The target is a tetratricopeptide repeat protein from Comamonadaceae.

Target sequence: MDPRAQKEAQLTEALNAYAEGQFDEAIVKLTPLADAPELPLTLQIKARKFMAFSHCAAGRPRPCRQQFELALEQDPTFQLTEAEKGHPVWGREFINARNAARSKRNTRKTS

Starting binder sequence: SVRELVEEARKHGARILKDGVEAEELPYEILKEAREITGEAVRRILREADREARRDPEFRRDLRQLINALIMLKNAVRVKERAMQ

Computed backbone of the complex, before any changes:
Amino acid sequence: MDPRAQKEAQLTEALNAYAEGQFDEAIVKLTPLADAPELPLTLQIKARKFMAFSHCAAGRPRPCRQQFELALEQDPTFQLTEAEKGHPVWGREFINARNAARSKRNTRKTS
Amino acid sequence: SVRELVEEARKHGARILKDGVEAEELPYEILKEAREITGEAVRRILREADREARRDPEFRRDLRQLINALIMLKNAVRVKERAMQ
């Protein structure tokens, strides 16, 4: 079986678990996908985004923000859709993660 | 009505949660109802469900995802309205 196709199927399974509200199960399934070399960056970032959503939906805003921060580190152009940004929980945590990423860049100006 | 919007969210909730929804993909009547949802309507839904949610973790989980799907539907309508201006 094609390794990339296998990882894409695993991603589909994880997203189904998220949609059914099985947040911890989704996170367990997404974790190995978020930096899997078999997946293109876009799918790695998608895995991190849904890890963040799962944490936020489970009532864990700090791990949610941390996943957004990691996604921005992997791809500084990462964005939520406008509809996603409007969500009262993960929209806020995404803004907080983006602010943290900017502060990190500012503190690395020395040399 | 709110009930019709809830039924659409139940029917399509997995797709809405995983892929989002574009307002063009929804029936016009549902888009019209989504614009009229207020914070009070959401709070009323939560109050009616509260007794069942206290004793059933699966129901609480399902209710949480239903609420998230409703939020995404409402946001999709607001995005379309803003783009039309």

All structures here are computed rather than measured, so every effect on binding is a prediction.

## Candidate 1: G13R

The starting binder is the first reference, the design a candidate has to beat. Its G13, in helix 1, has no stable contact with the target. After G13R, the binder is predicted to bind tighter.

The arginine hydrogen-bonds to the backbone of target E20, and the pose shifts. Binder E22 gains a salt bridge to target K46 and binder E24 a hydrogen bond to target T81, while binder K18 loses its hold on target L15, N16 and A19. The benefit may come from the new pose as much as from the arginine's own bond. G13R enters the reference.

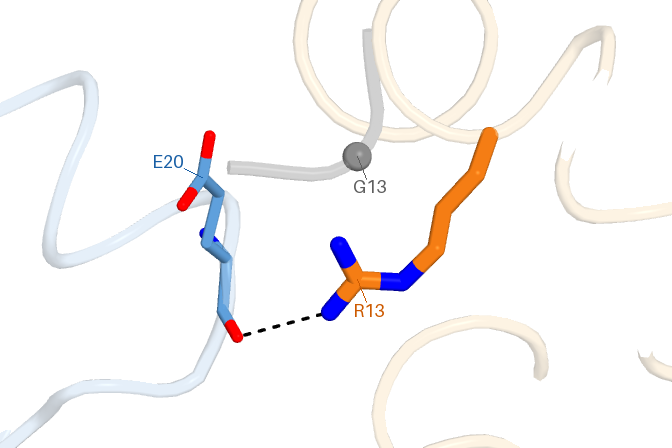
G13R near target E20, with the old binder overlaid on the new pose, the old residue in gray, the new one in orange and the target in blue. In every panel, a dashed line is a polar contact in that particular model; a bond that most other predictions lack is treated as absent in the text.

## Candidate 2: Q65G

Binder Q65, in helix 4, only grazes target E20 and G21 in the shifted pose. The Q65G form of the binder is predicted to grip the target more tightly.

The glycine lightly brushes target F23, and neighboring binder R64 gains contact with target A58, although the salt bridge from binder E22 to target K46 is lost. Removing a little-used side chain may let helix 4 settle closer. Q65G is carried forward.

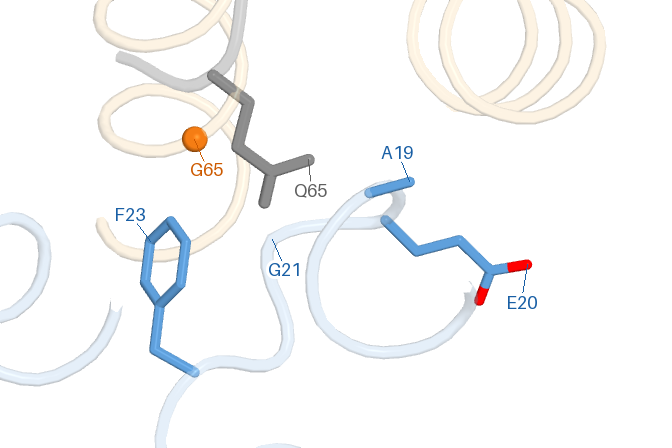
Q65G with target A19, E20, G21 and F23.

## Candidate 3: V79R

Binder V79, toward the end of helix 4, rests against target E82 and A83. The prediction for V79R is a large setback.

The complex can no longer be modeled reliably, so there are no new contacts to interpret. Arginine might seem a natural partner for target E82, but it may be too long for a site that holds a compact valine. The reference keeps V79.

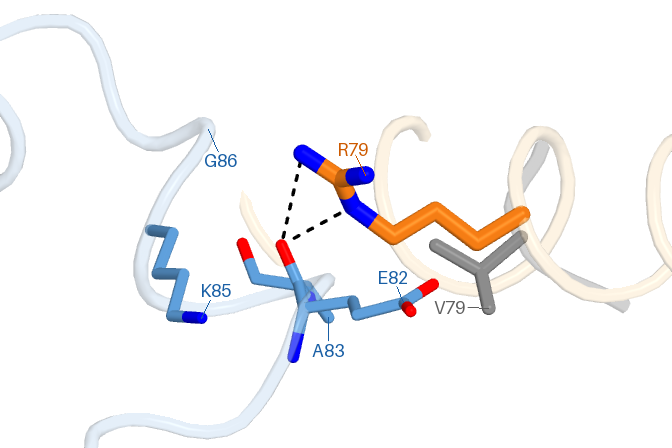
V79R with target E82, A83, K85 and G86.

## Candidate 4: R61L

Binder R61, in helix 4, makes only glancing contact with target G21 and Q22. The R61L variant is predicted to bind the target far worse.

The binder's placement becomes uncertain, and the arginine's sparse contacts do not explain so large an effect. Its charge, or its polarity at the rim of the interface, may matter more than direct packing. R61 stays.

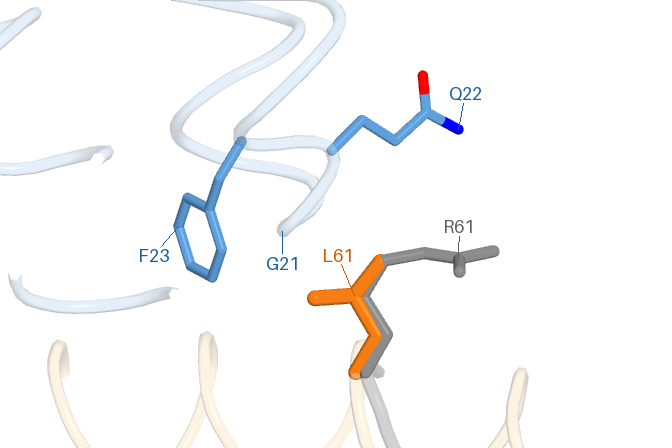
R61L beside target G21, Q22 and F23.

## Candidate 5: T38I

Binder T38 sits in helix 2 and has no lasting contact with the target. After T38I, the binder is expected to bind tighter.

The isoleucine does not engage the target either. Elsewhere, binder E22 recovers its salt bridge to target K46, and binder N68 gains packing and a backbone hydrogen bond with target H87, while binder R13 and L17 stop packing against target A19. The effect appears indirect: a more hydrophobic residue may adjust how the binder's helices sit together. T38I joins the reference.

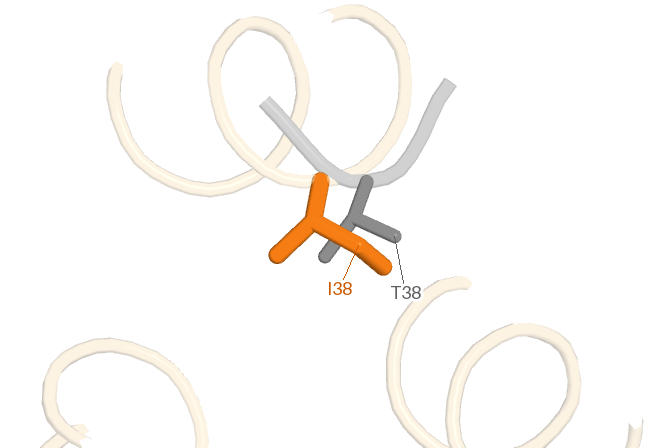
T38I, with no target residue near enough to be drawn.

## Candidate 6: A14F

Binder A14, in helix 1, lies against target E20. The A14F form is expected to grip the target about as tightly as the reference.

The ring reaches target N16 as well as E20, and binder R10 gains a salt bridge to that glutamate. However, the backbone hydrogen bonds from binder G20 to target K46 and from binder N68 to target H87 disappear. The gains and losses plausibly cancel, and A14 is retained.

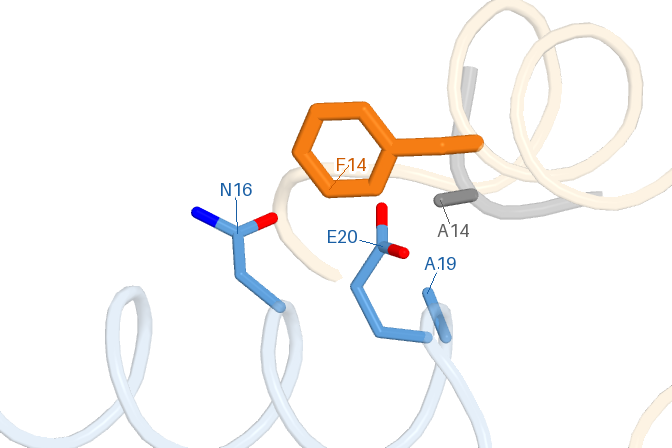
A14F with target N16, A19 and E20.

## Candidate 7: G20E

Binder G20, in the loop after helix 1, hydrogen-bonds through its backbone to target K46. In summary, G20E is a predicted setback.

The glutamate finds no steady partner, and the backbone bond is gone. Binder V21 now meets target L15 and F50, but binder D19 leaves target T12 and binder E22 loses its salt bridge to target K46. Glycine allows backbone angles that other residues resist, and this loop may depend on them. The reference keeps G20.

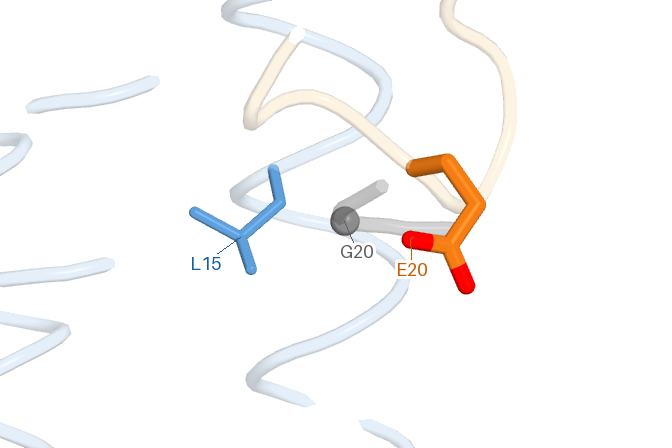
G20E near target L15.

## Candidate 8: R10V

Binder R10, in helix 1, donates a hydrogen bond to the backbone of target E20. The R10V variant is computed to bind the target worse.

Valine only skims target A19 and E20, and binder N68 loses its backbone bond to target H87. The likely cost is the arginine's hydrogen bond, which a short nonpolar side chain cannot replace. The substitution is dropped.

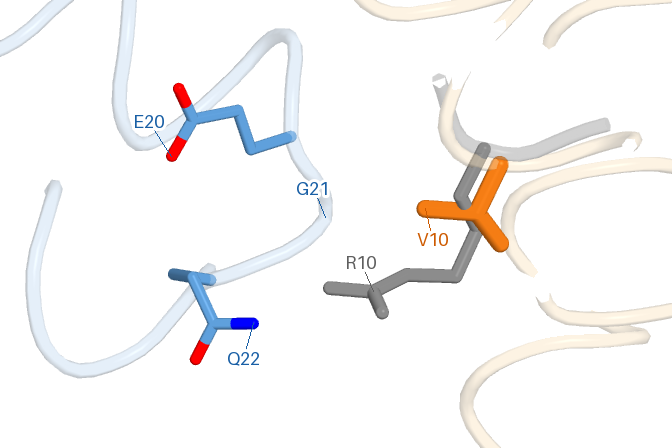
R10V with target E20, G21 and Q22.

## Candidate 9: R10F

The same binder arginine, bonded to the backbone of target E20, now becomes phenylalanine. After R10F, the binder is predicted to bind more loosely.

The ring lies against target E20, G21 and F23. Binder R13 and R64 gain hydrogen bonds to the target backbone, but R64 loses its packing with target A57 and A58. Since both a small and a large hydrophobic residue fall short, position 10 seems to need the arginine's hydrogen bond or charge more than added surface. R10 stays.

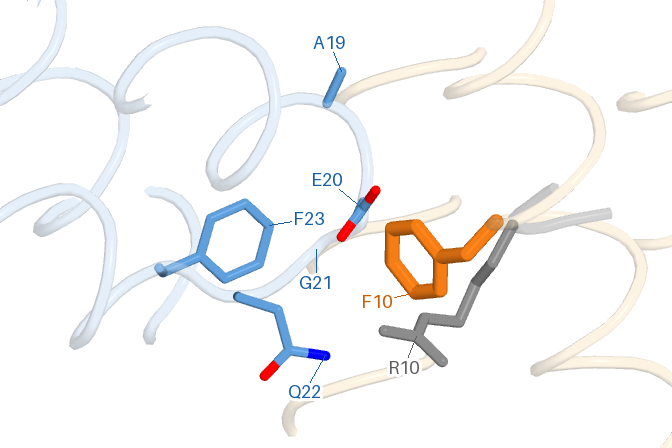
R10F with target residues A19 through F23.

## Candidate 10: N75F

Binder N75, in helix 4, sits against target A83 and hydrogen-bonds to its backbone. The N75F form is predicted to grip the target less tightly.

Phenylalanine contacts target A83 and G86, and binder L17 returns to target A19, but the hydrogen bond is lost. Covering a polar backbone group without offering it a partner probably costs more than the extra packing returns. N75 is retained.

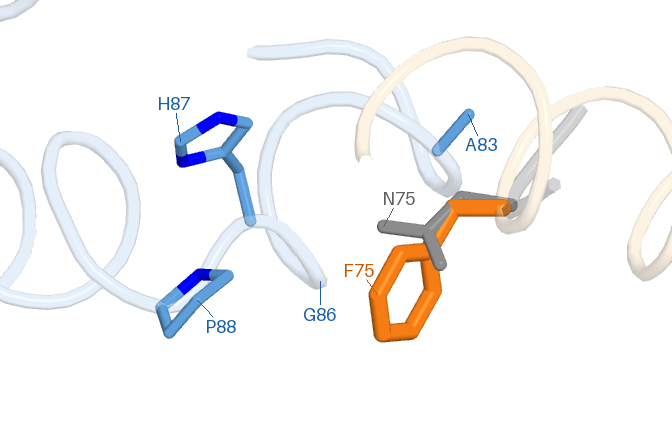
N75F with target A83, G86, H87 and P88.

## Candidate 11: G65S

Binder G65, the glycine introduced in helix 4, has only faint contact with target F23 and A57. The computed verdict on G65S is a large setback.

Serine presses against target F23, while binder R64 loses its packing with target A57 and A58 and binder N68 loses its backbone bond to target H87. Even a small side chain may wedge this part of the helix away from the target. The reference keeps G65.

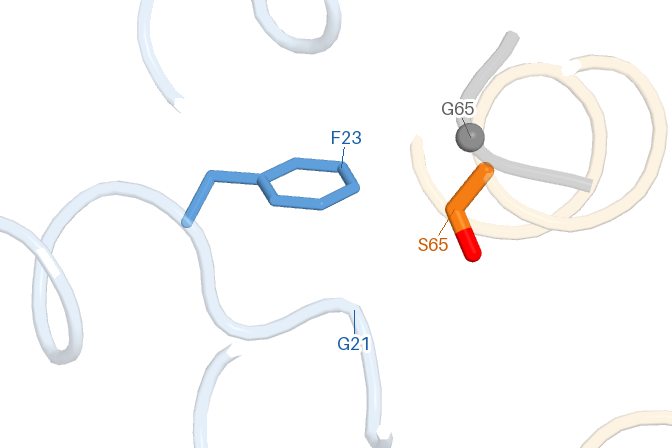
G65S beside target G21 and F23.

## Candidate 12: N68F

Binder N68, in helix 4, touches target H87 and W90 and hydrogen-bonds through its own backbone to that histidine. The N68F variant is predicted to bind the target better.

The ring nestles among target C56, A57, H87, V89 and W90, and the backbone bond is no longer seen. This largely nonpolar, partly aromatic pocket probably suits phenylalanine better than a small amide, and the ring bridges two separate stretches of the target chain. N68F becomes part of the reference.

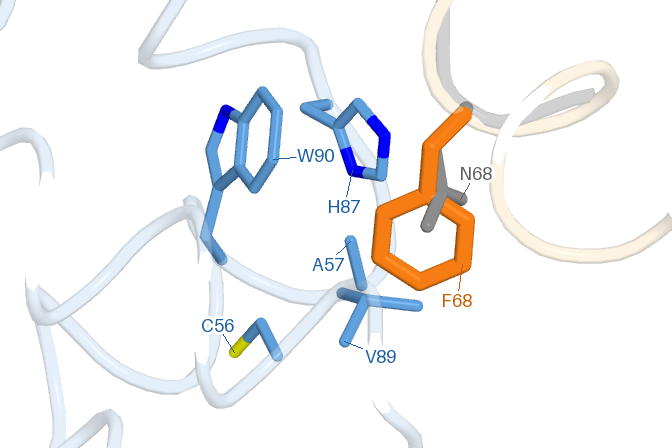
N68F among target C56, A57, H87, V89 and W90.

## Candidate 13: G65D

Binder G65 still only brushes target F23 and A57 in the new reference. After G65D, the binder is expected to bind more loosely.

Aspartate leans on target F23. Binder R64 and N75 gain hydrogen bonds to the target backbone, but binder A14 parts from target E20 and binder E22 from target K46. Glutamine, serine and aspartate each compare poorly with glycine, which suggests that a side chain here disturbs the binder's seating, although the penalty does not simply follow size. G65 stays.

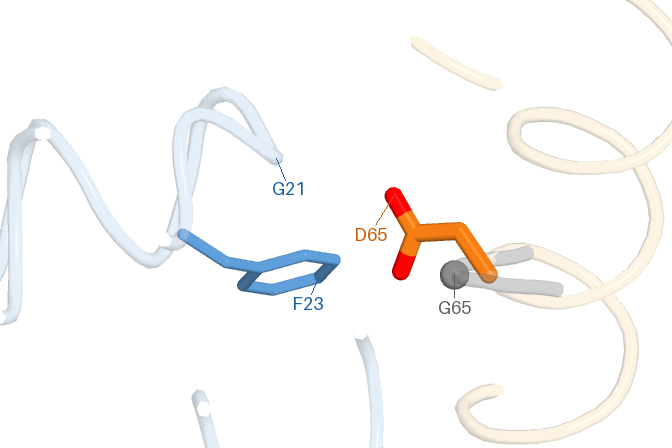
G65D beside target G21 and F23.

## Candidate 14: R82L

Binder R82, near the end of helix 4, forms a salt bridge with target E82. The R82L form is expected to grip the target about as tightly as the reference.

Leucine makes no persistent contact, and binder E22 also loses touch with target K46 and F50. These interactions may contribute little overall, as is common for salt bridges that compete with water. With no predicted gain, the reference keeps R82.

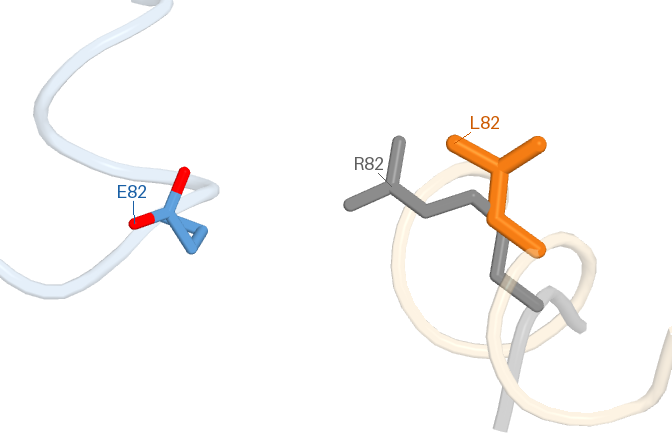
Binder substitution R82L near target E82.

## Candidate 15: R64E

Binder R64, in helix 4, stretches across target A57, A58 and G59. For R64E, the prediction is a large setback.

Glutamate holds none of these contacts, and a new hydrogen bond from binder N75 to the backbone of target G86 does not compensate. The patch that the arginine covers is the C-terminal end of a target helix, where free carbonyls generally favor positive charge. Glutamate is probably both too short and electrostatically unsuited. R64 is retained.

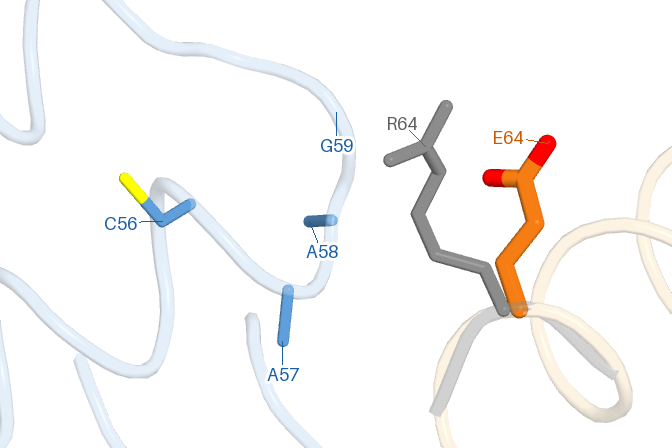
R64E with target C56, A57, A58 and G59.

## Candidate 16: E22Y

Binder E22, in the loop after helix 1, forms salt bridges with target K46 and K49 and rests on target F50, though it lies near the like-charged target E84. The E22Y variant is computed to bind the target worse.

Tyrosine contacts target K46, K49 and F50 and hydrogen-bonds to K49, but it cannot form salt bridges. The paired lysines seem to prefer a negative partner, despite the nearby acid. The substitution is set aside.

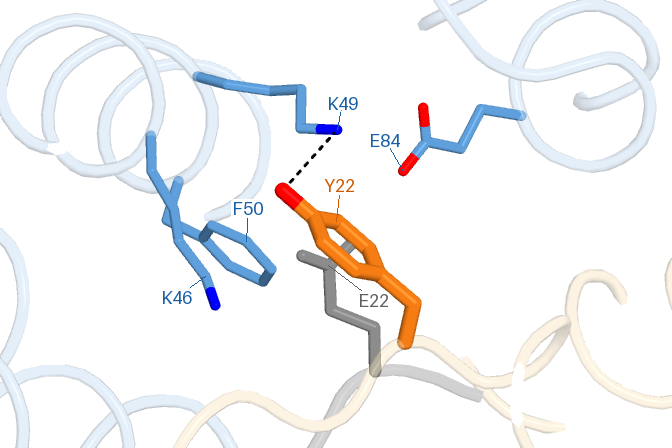
E22Y with target K46, K49, F50 and E84.

## Candidate 17: K18S

Binder K18, in the same loop, makes marginal contact with target N16. After K18S, the binder is predicted to bind more loosely.

Serine touches target N16 just as lightly, so the contacts do not explain the result. An effect on the loop's shape or charge is possible. K18 stays.

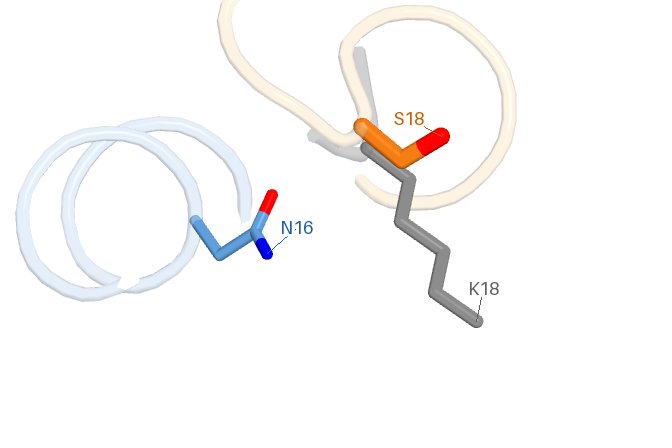
K18S near target N16.

## Candidate 18: V79Y

Binder V79, in helix 4, still sits against target E82 and A83. The V79Y form is predicted to grip the target less tightly.

Tyrosine keeps contact with target E82 but not A83, and binder E22 separates from target K46. Together with V79R, this suggests that the site favors a compact side chain over a long or bulky one. The reference keeps V79.

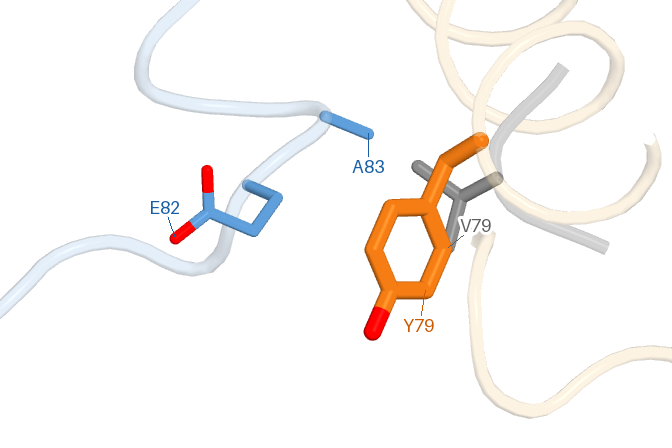
V79Y with target E82 and A83.

## The final design

The best design is candidate 12, which carries G13R+T38I+Q65G+N68F. It is predicted to bind far better than the starting binder, and its interface is modeled with confidence.

Final binder sequence: SVRELVEEARKHRARILKDGVEAEELPYEILKEAREIIGEAVRRILREADREARRDPEFRRDLRGLIFALIMLKNAVRVKERAMQ

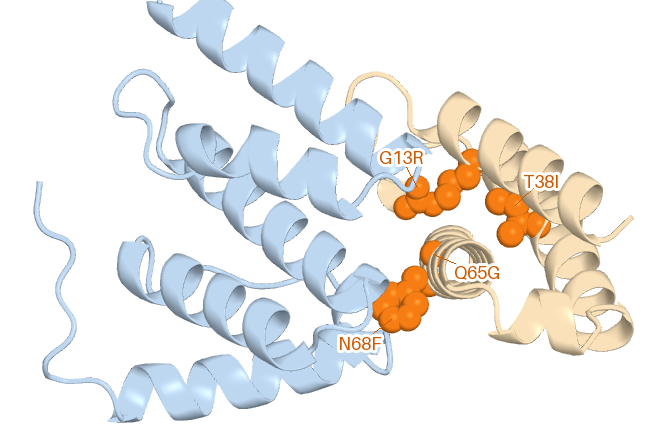
The whole final complex, with the target in pale blue, the binder in pale orange and the side chains that differ from the start as orange spheres.

## What the target wants

The predictions favor an interface built around binder helix 4. An aromatic ring at position 68 fills the pocket formed by target C56, A57, H87, V89 and W90, with binder I71 and M72 adding nonpolar contact alongside. Arginine is favored at 64, over target A57 to G59, and glycine at 65, opposite target F23. Further along, binder position 75 suits a hydrogen-bond donor for the backbone of target A83, and position 79 a compact hydrophobic residue.

In helix 1 and the following loop, the predictions favor mostly polar contacts. Binder R10 and R13 bond to the backbone of target Y18 to E20, and binder D19 and E24 bond to target N16 and T81, respectively. Glycine is favored at binder position 20, and an acid at 22 facing target K46 and K49. Away from the interface, isoleucine is favored over threonine at 38.

The predictions argue against trading the hydrogen bonds of binder R10 or N75 for hydrophobic surface, adding side chains at 20 or 65, enlarging 79, or reversing the charge at 64. Binder K18 and especially R61 appear worth keeping despite their faint contacts, whereas A14F and R82L make little predicted difference.